# Side-chain replacements in a minibinder against a Gordonia DUF4258 protein

The starting design was a 75-residue minibinder that laid a three-stranded sheet against a DUF4258 domain-containing protein from Gordonia. All structures and rankings here were computed, so any statement about binding is a prediction from a modelled interface.

Target sequence: MATRGFWIGEIRASDGVARKLRTKHNLSVEEVRAACVPNQYDRAGWEVDEVHGERLLVETHDAVGWIRVILQPIDVEDGIWQLRTAWRRM

Starting binder: MRVRVHAFKVGNELIFFFKYDDKIYKLEKPIPVSEIKNRKSWDEAAERVKAEVRKMVGDVDVDVRLSEYLKPLVQ

Computed backbone of the complex, before any changes:
């Protein structure tokens, strides 16, 4: 079965999400964007959220360690996503 | 056919990616963030990016996107 194609070209983030990441997850949106450059991430795939619909779960890393990112599609063909949350995985 | 190119700011560099024919391409040469001072310098950099895209995939219409979070660079 073919899976829906995707790529990450732009990650948008609200001020509220940016604050949450900094205060609750010790992450900046800049760190998330750098970790999600297309040739950087280890794995990404679609997840289904009954309330929010399809979301992209990205498993990636930086020099500190593992990072997981949840993206909501804005324009999948053009690679435009809304950041919902991200956290460091131990 | 139109190809849209996205810029990623990673440290002090802009790195460019685009999707064409279901493949993801990375431009070989980054552009230093310090090179972008205003709209003119951005437009000049974008023209270089378009030329690189055409070397990679042929004569296509190229749109080099300035993401909202990068717009302060051209203020």
């Amino acid at each position: 079965m073919a899976t829906r194609g995707f790529w990450i070209g732009e990650i948008r983030a609200s001020d509220g999400v940016a604050r949450k990441l900094r205060t609750k997850h010790n992450l900046s949106v800049e760190e998330v964007r750098a970790a999600c450059v297309p040739n950087q991430y280890d794995r990404a795939g679609w997840e289904v959220d009954e309330v929010h619909g399809e979301r992209l779960l990205v498993e990636t890393h930086d020099a500190v360690g593992w990072i997981r990112v949840i993206l909501q599609p804005i324009d999948v063909e053009d690679g435009i996503w809304q950041l919902r949350t991200a956290w460091r995985r131990m | 056919m139109r190809v849209r190119v996205h810029a990623f700011k990673v440290g002090n560099e802009l790195i460019f990616f685009f999707k064409y024919d279901d493949k993801i391409y990375k431009l070989e040469k980054p552009i230093p963030v310090s090179e972008i001072k205003n709209r003119k310098s951005w437009d000049e950099a974008a023209e270089r990016v378009k030329a690189e895209v055409r070397k990679m995939v042929g004569d296509v219409d190229v749109d080099v996107r300035l993401s909202e979070y990068l717009k302060p660079l051209v203020q």

The binder's His6, Phe8, Phe17, Lys19 and Ile24 covered a patch of target loops formed by Trp7, Gly9, Val37 and Pro38. Around it, binder Arg4, Lys9 and Arg65 formed salt bridges with target Asp78, Glu30 and Glu10, respectively. Each mutant carried one replacement in the binder and was compared with the baseline, the best design up to that point.

## R4K

Arg4, on the binder's first strand, formed a salt bridge with target Asp78. Lysine left the ranking essentially unchanged. It kept the bridge, suggesting that either positive side chain could serve.

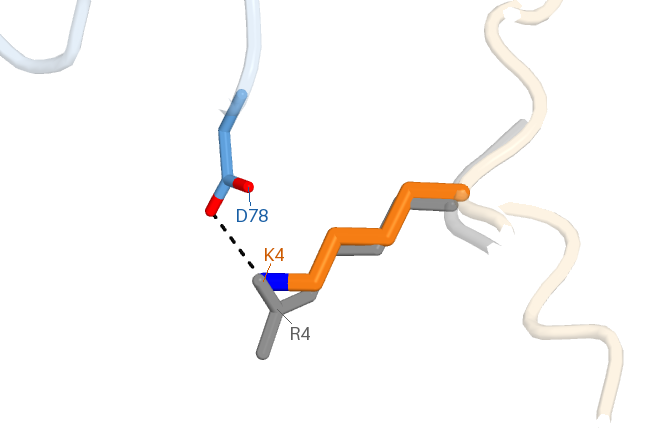
R4K beside target Asp78, with the old side chain gray, the new one orange and target residues blue. Throughout, dashed lines are the polar contacts of just the one model drawn; some don't hold up in repeat predictions, and the text doesn't count them.

## F17Q

Phe17, on the second strand, lay against target Val37 and Pro38. The glutamine mutant ranked lower. It still touched Pro38 and hydrogen-bonded to the Val37 backbone, while the backbone of binder Gly11 bonded to target Glu30. These polar gains apparently did not make up for the ring's nonpolar surface.

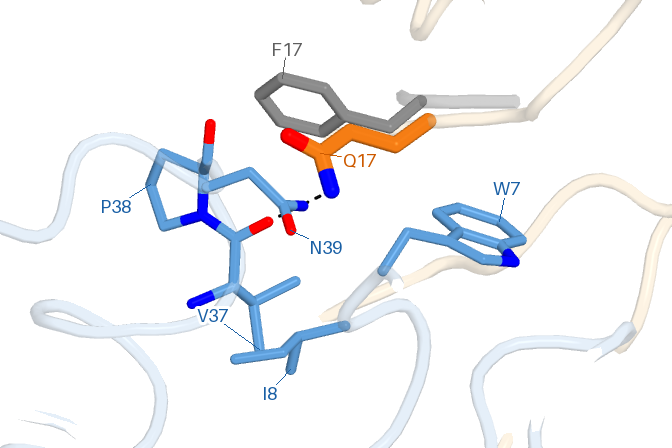
F17Q with target Trp7, Val37 and Pro38.

## H6F

His6, on the first strand, touched target Trp7 and Gly9 and hydrogen-bonded to the backbones of Gly9 and Asp78. Phenylalanine ranked level with the baseline. It gave up the hydrogen bonds but reached target Glu10, so broader contact may have offset the loss.

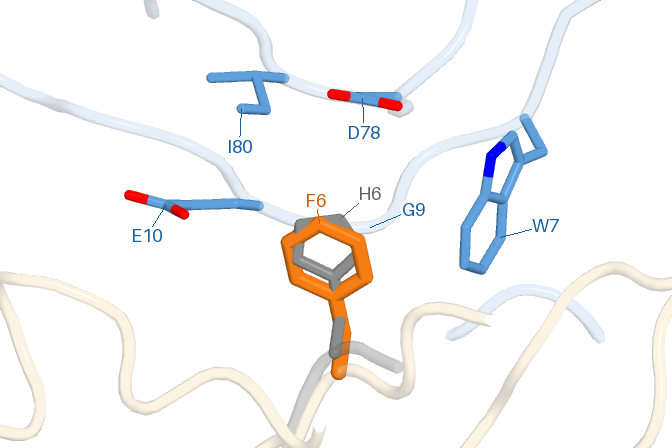
H6F with target Trp7, Gly9, Glu10 and Asp78.

## F18M

Phe18, on the second strand, only grazed target Trp7. Methionine made no appreciable difference to the ranking. It was equally peripheral, and small contact gains and losses elsewhere seemed to cancel.

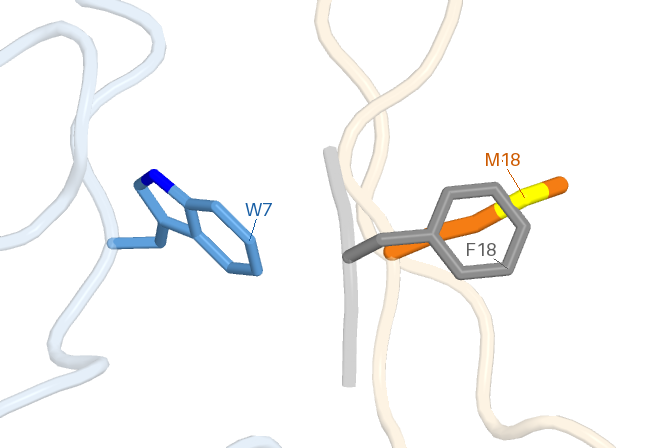
F18M near target Trp7.

## E68G

Glu68, in the binder's second helix, made marginal contact with target Glu10. With glycine the ranking held steady. Contact remained marginal, suggesting that the side chain had contributed little.

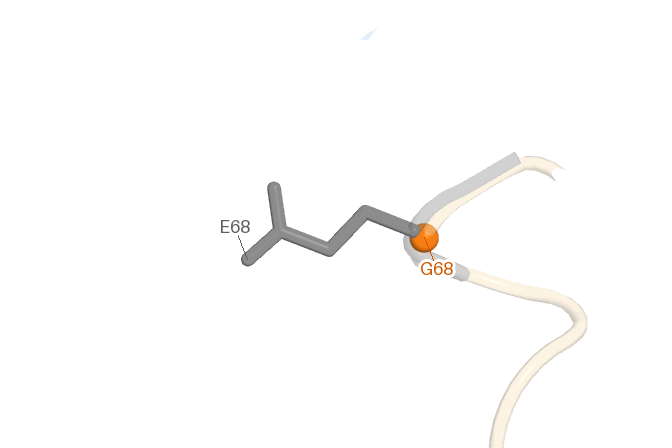
E68G, with no target residue close enough to be drawn.

## F17R

Arginine was next placed at Phe17, the ring against target Val37 and Pro38. This mutant ranked below the baseline. Arg17 retained only Val37, binder Phe8 lost Pro38, and His6 lost its bond to target Gly9. A charged side chain probably suited this nonpolar patch poorly.

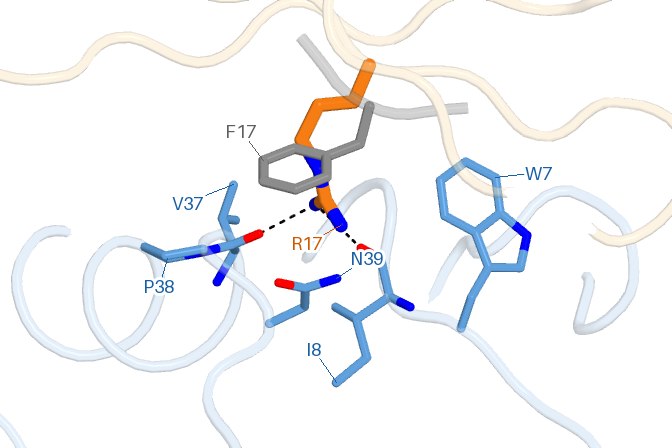
F17R with target Val37, Pro38 and Asn39.

## R4E

Glutamate replaced Arg4, the salt-bridge partner of target Asp78. The ranking fell. The bridge gave way to neighbouring negative charges, and together with the lysine result this pointed to a preference for positive charge here.

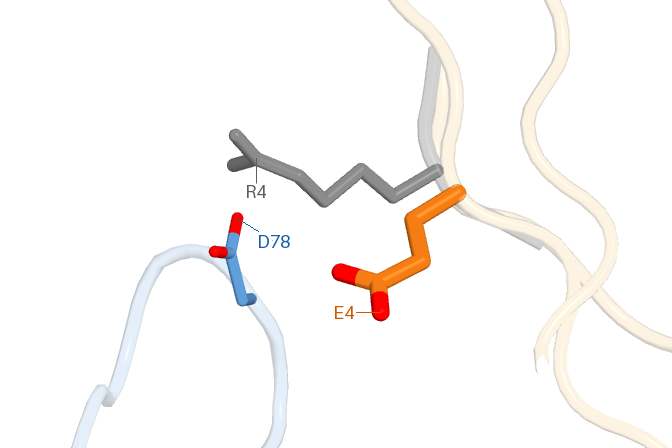
R4E beside target Asp78.

## I24F

Ile24, on the third strand, contacted target Trp7 and Pro38. Phenylalanine ranked lower. The binder could no longer be placed reliably, so the possibility that the ring was too bulky remained conjecture.

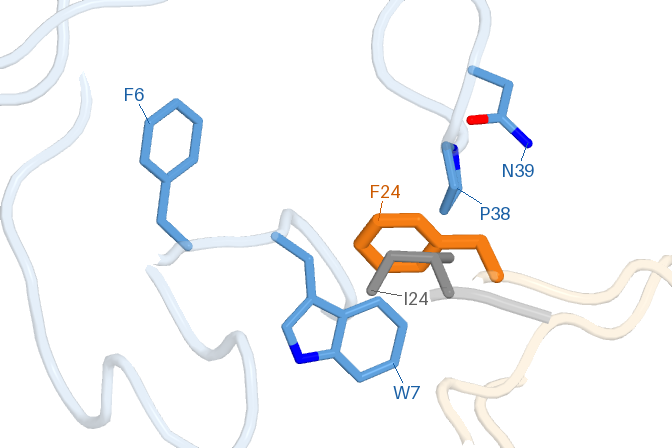
I24F with target Phe6, Trp7 and Pro38.

## K26L

Lys26, also on the third strand, had no consistent contact with the target. Leucine lowered the ranking. The modelled binding position was again uncertain, and the contacts offered no explanation.

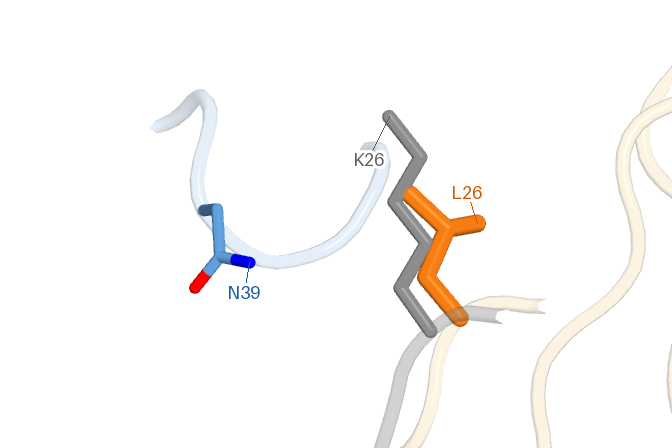
K26L near target Asn39.

## H6Y

Tyrosine replaced His6, which touched target Trp7 and Gly9 and bonded to the Gly9 and Asp78 backbones. The mutant ranked higher and became the baseline. Tyr6 reached target Glu10, as phenylalanine had, yet also kept a hydrogen bond to the Asp78 backbone. Having both a broad ring and a donor group probably accounted for the gain.

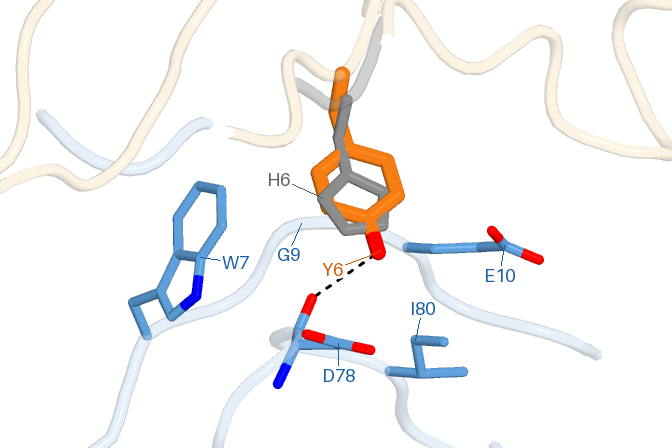
H6Y with target Trp7, Gly9, Glu10 and Asp78.

## Y69I

Tyr69, in the second helix, rested on target Arg33. Isoleucine ranked beneath the new baseline. It still touched Arg33, but binder Arg65 lost its bridge to target Glu10, Ile24 lost Pro38, and Phe17 lost a contact with Asn39. The larger ring may have helped seat the whole binder.

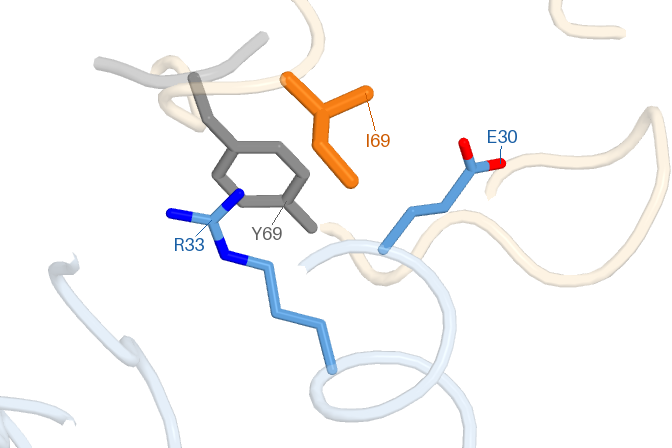
Y69I with target Glu30 and Arg33.

## K19V

Lys19, on the second strand, lay along target Trp7. The valine mutant ranked far lower. Val19 still touched Trp7, but binder Ile24 no longer did, Phe17 lost target Asn39, and Ser67 lost a hydrogen bond to target Glu10. A short, neutral side chain was probably a poor substitute beside the aromatic ring and the acidic target Glu77.

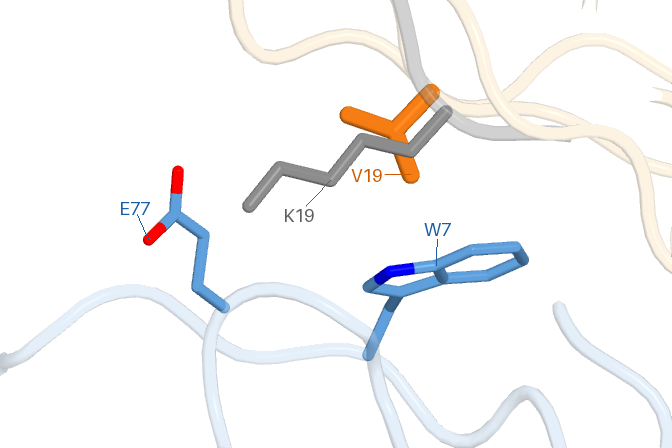
K19V with target Trp7 and Glu77.

## K19R

The same lysine beside target Trp7 was changed to arginine. The mutant ranked on a par with the baseline. Arg19 kept the contact, consistent with a need for length and positive charge.

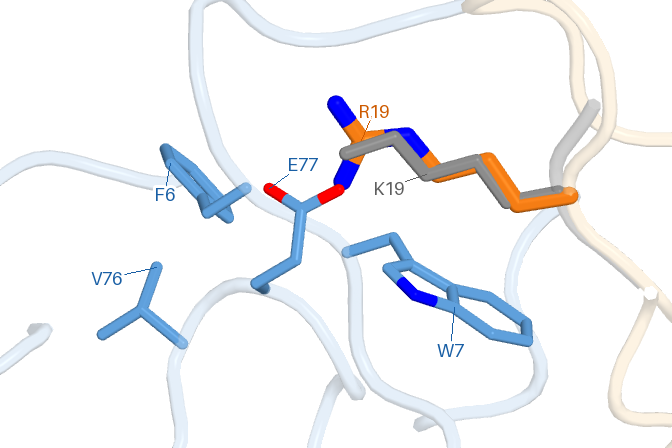
K19R with target Trp7, Val76 and Glu77.

## F17Q with Tyr6 present

Glutamine was tried again at Phe17, which now touched target Val37, Pro38 and Asn39. It ranked lower. Gln17 touched only Pro38 and bonded to its backbone, which again seemed a poor exchange for aromatic packing.

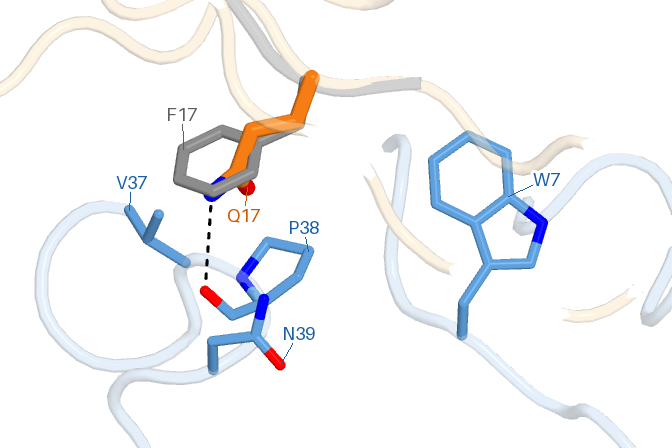
F17Q with target Val37, Pro38 and Asn39.

## K19M

Methionine replaced Lys19, the neighbour of target Trp7. The ranking dropped. Met19 kept that contact, while binder Ser67 lost its bond to target Glu10. Across the variants here, length appeared to limit the penalty, but only positive side chains avoided it.

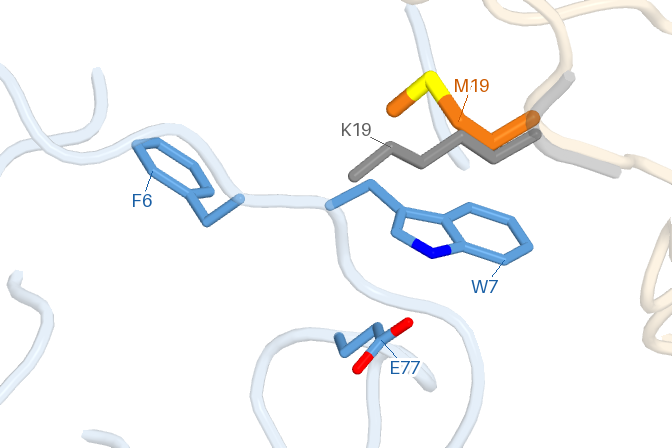
K19M with target Trp7 and Glu77.

## F8Q

Phe8, on the first strand, contacted target Gly9, Val37 and Pro38. Glutamine ranked higher and was carried forward with Tyr6. Gln8 kept Val37 and lay against Arg33 and Ala34 of the target helix. Binder Phe17 traded Val37 and Asn39 for Trp7 and Gly9, and Ser67 lost some packing with target Glu10. Removing one ring may have let its neighbour settle into the loop patch.

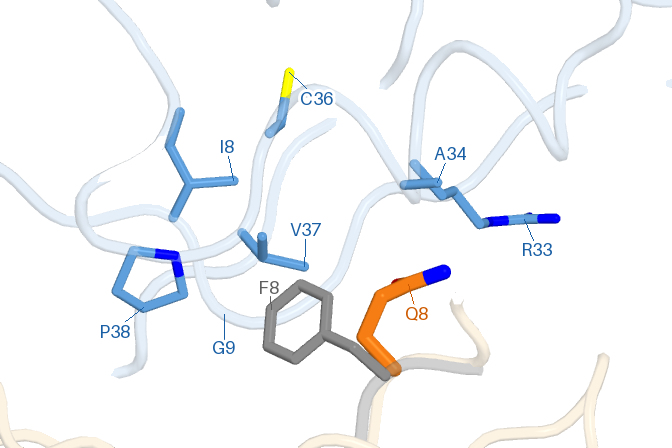
F8Q with target Gly9, Arg33, Ala34, Val37 and Pro38.

## Y6F

Tyr6 touched target Trp7, Gly9 and Glu10 and bonded to the Asp78 backbone. Phenylalanine, which lacks its hydroxyl, ranked far below the baseline. The ring contacts survived but the hydrogen bond did not, implicating the hydroxyl. Phenylalanine had earlier matched histidine, but the comparison was now with tyrosine, in a design containing Gln8.

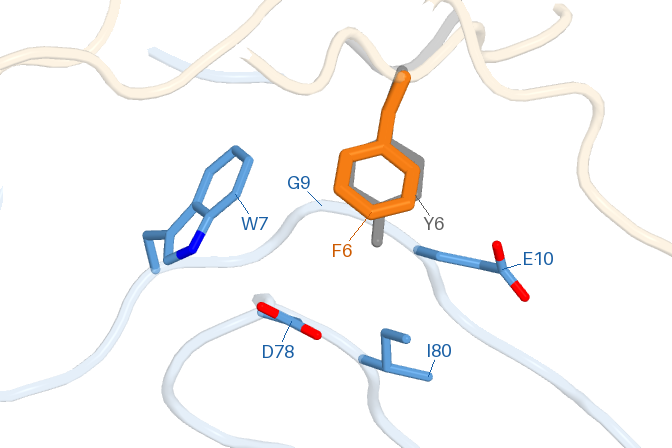
Y6F with target Trp7, Gly9, Glu10 and Asp78.

## K26Q

Lys26 now brushed target Pro38. Glutamine raised the ranking and joined Tyr6 and Gln8 in the baseline. Gln26 remained peripheral, but binder Ile15 gained target Val37 and Tyr69 gained Glu10. The benefit was probably indirect, and the earlier leucine result suggested that polarity mattered more than simply removing the charge.

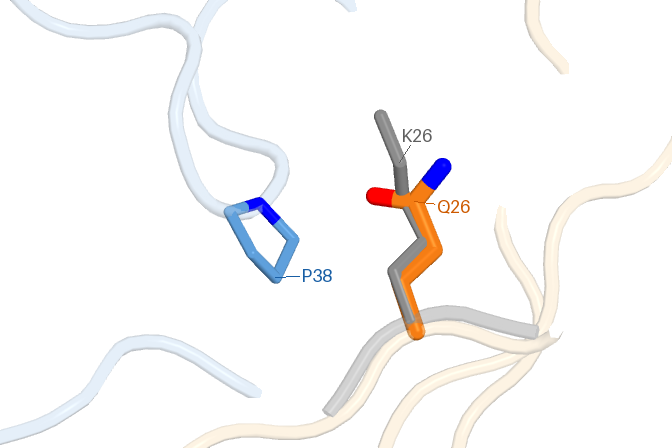
K26Q near target Pro38.

## Y6L

Leucine replaced Tyr6, which spanned target Trp7, Gly9 and Glu10 and bonded to the Asp78 backbone. This mutant ranked far lower. Leu6 lost both the Glu10 contact and the hydrogen bond. Despite some gains elsewhere, binder Val10 lost target Ala34, Ile15 lost Val37, and Arg65 lost its salt bridge. Leucine evidently supplied neither the reach nor the donor group of tyrosine.

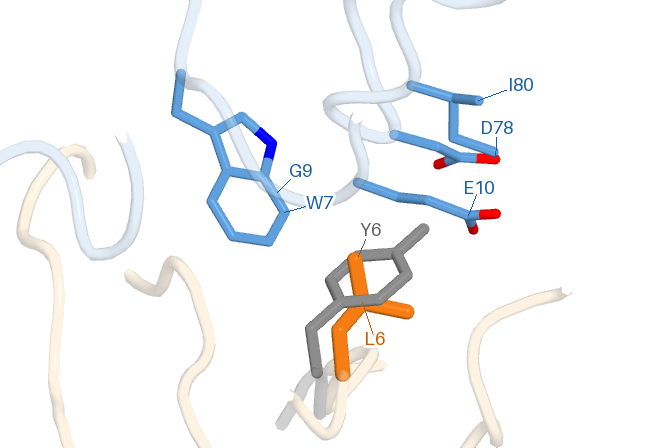
Y6L with target Trp7, Gly9, Glu10 and Asp78.

## The final design

The best design combined H6Y, F8Q and K26Q. It ranked far higher than the start, and its interface was predicted with confidence.

Final binder: MRVRVYAQKVGNELIFFFKYDDKIYQLEKPIPVSEIKNRKSWDEAAERVKAEVRKMVGDVDVDVRLSEYLKPLVQ

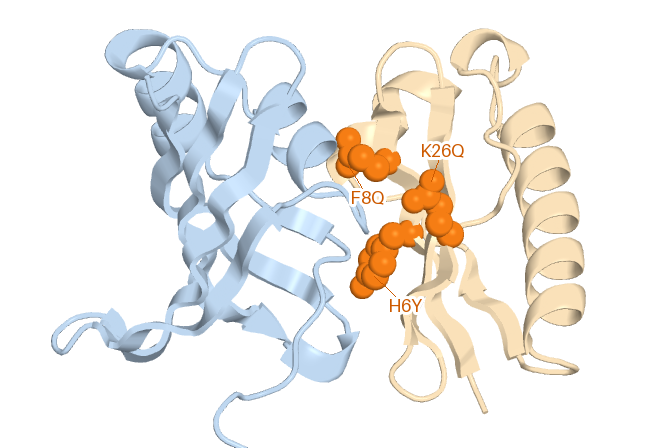
The final complex, with the target pale blue, the binder pale orange and the side chains that differ from the start as orange spheres.

## What the predictions favored

The modelled interface centred on the target's Trp7, Gly9, Val37 and Pro38. The predictions favored tyrosine at binder position 6, with its ring over Trp7 and Gly9 and a hydrogen bond to the Asp78 backbone. They also favored phenylalanine at 17 and isoleucine at 24, both against Trp7 and Pro38. Position 19 called for a long, positive side chain beside Trp7, and in the final model Lys19 also bonded to the backbone of target Glu77.

Toward the target helix, glutamine at binder position 8 and tyrosine at 69 suited Arg33. At the rim, the predictions favored a positive residue at 4 and glutamine at 26. Binder Lys9 and Arg65 kept their salt bridges to target Glu30 and Glu10, although neither was varied. Positions 18 and 68 tolerated the replacements tried.

The changes to avoid were loss of the hydroxyl at 6, polar or charged residues at 17, neutral and especially short residues at 19, and negative charge at 4. Phenylalanine at 24, leucine at 26 and isoleucine at 69 were also disfavored.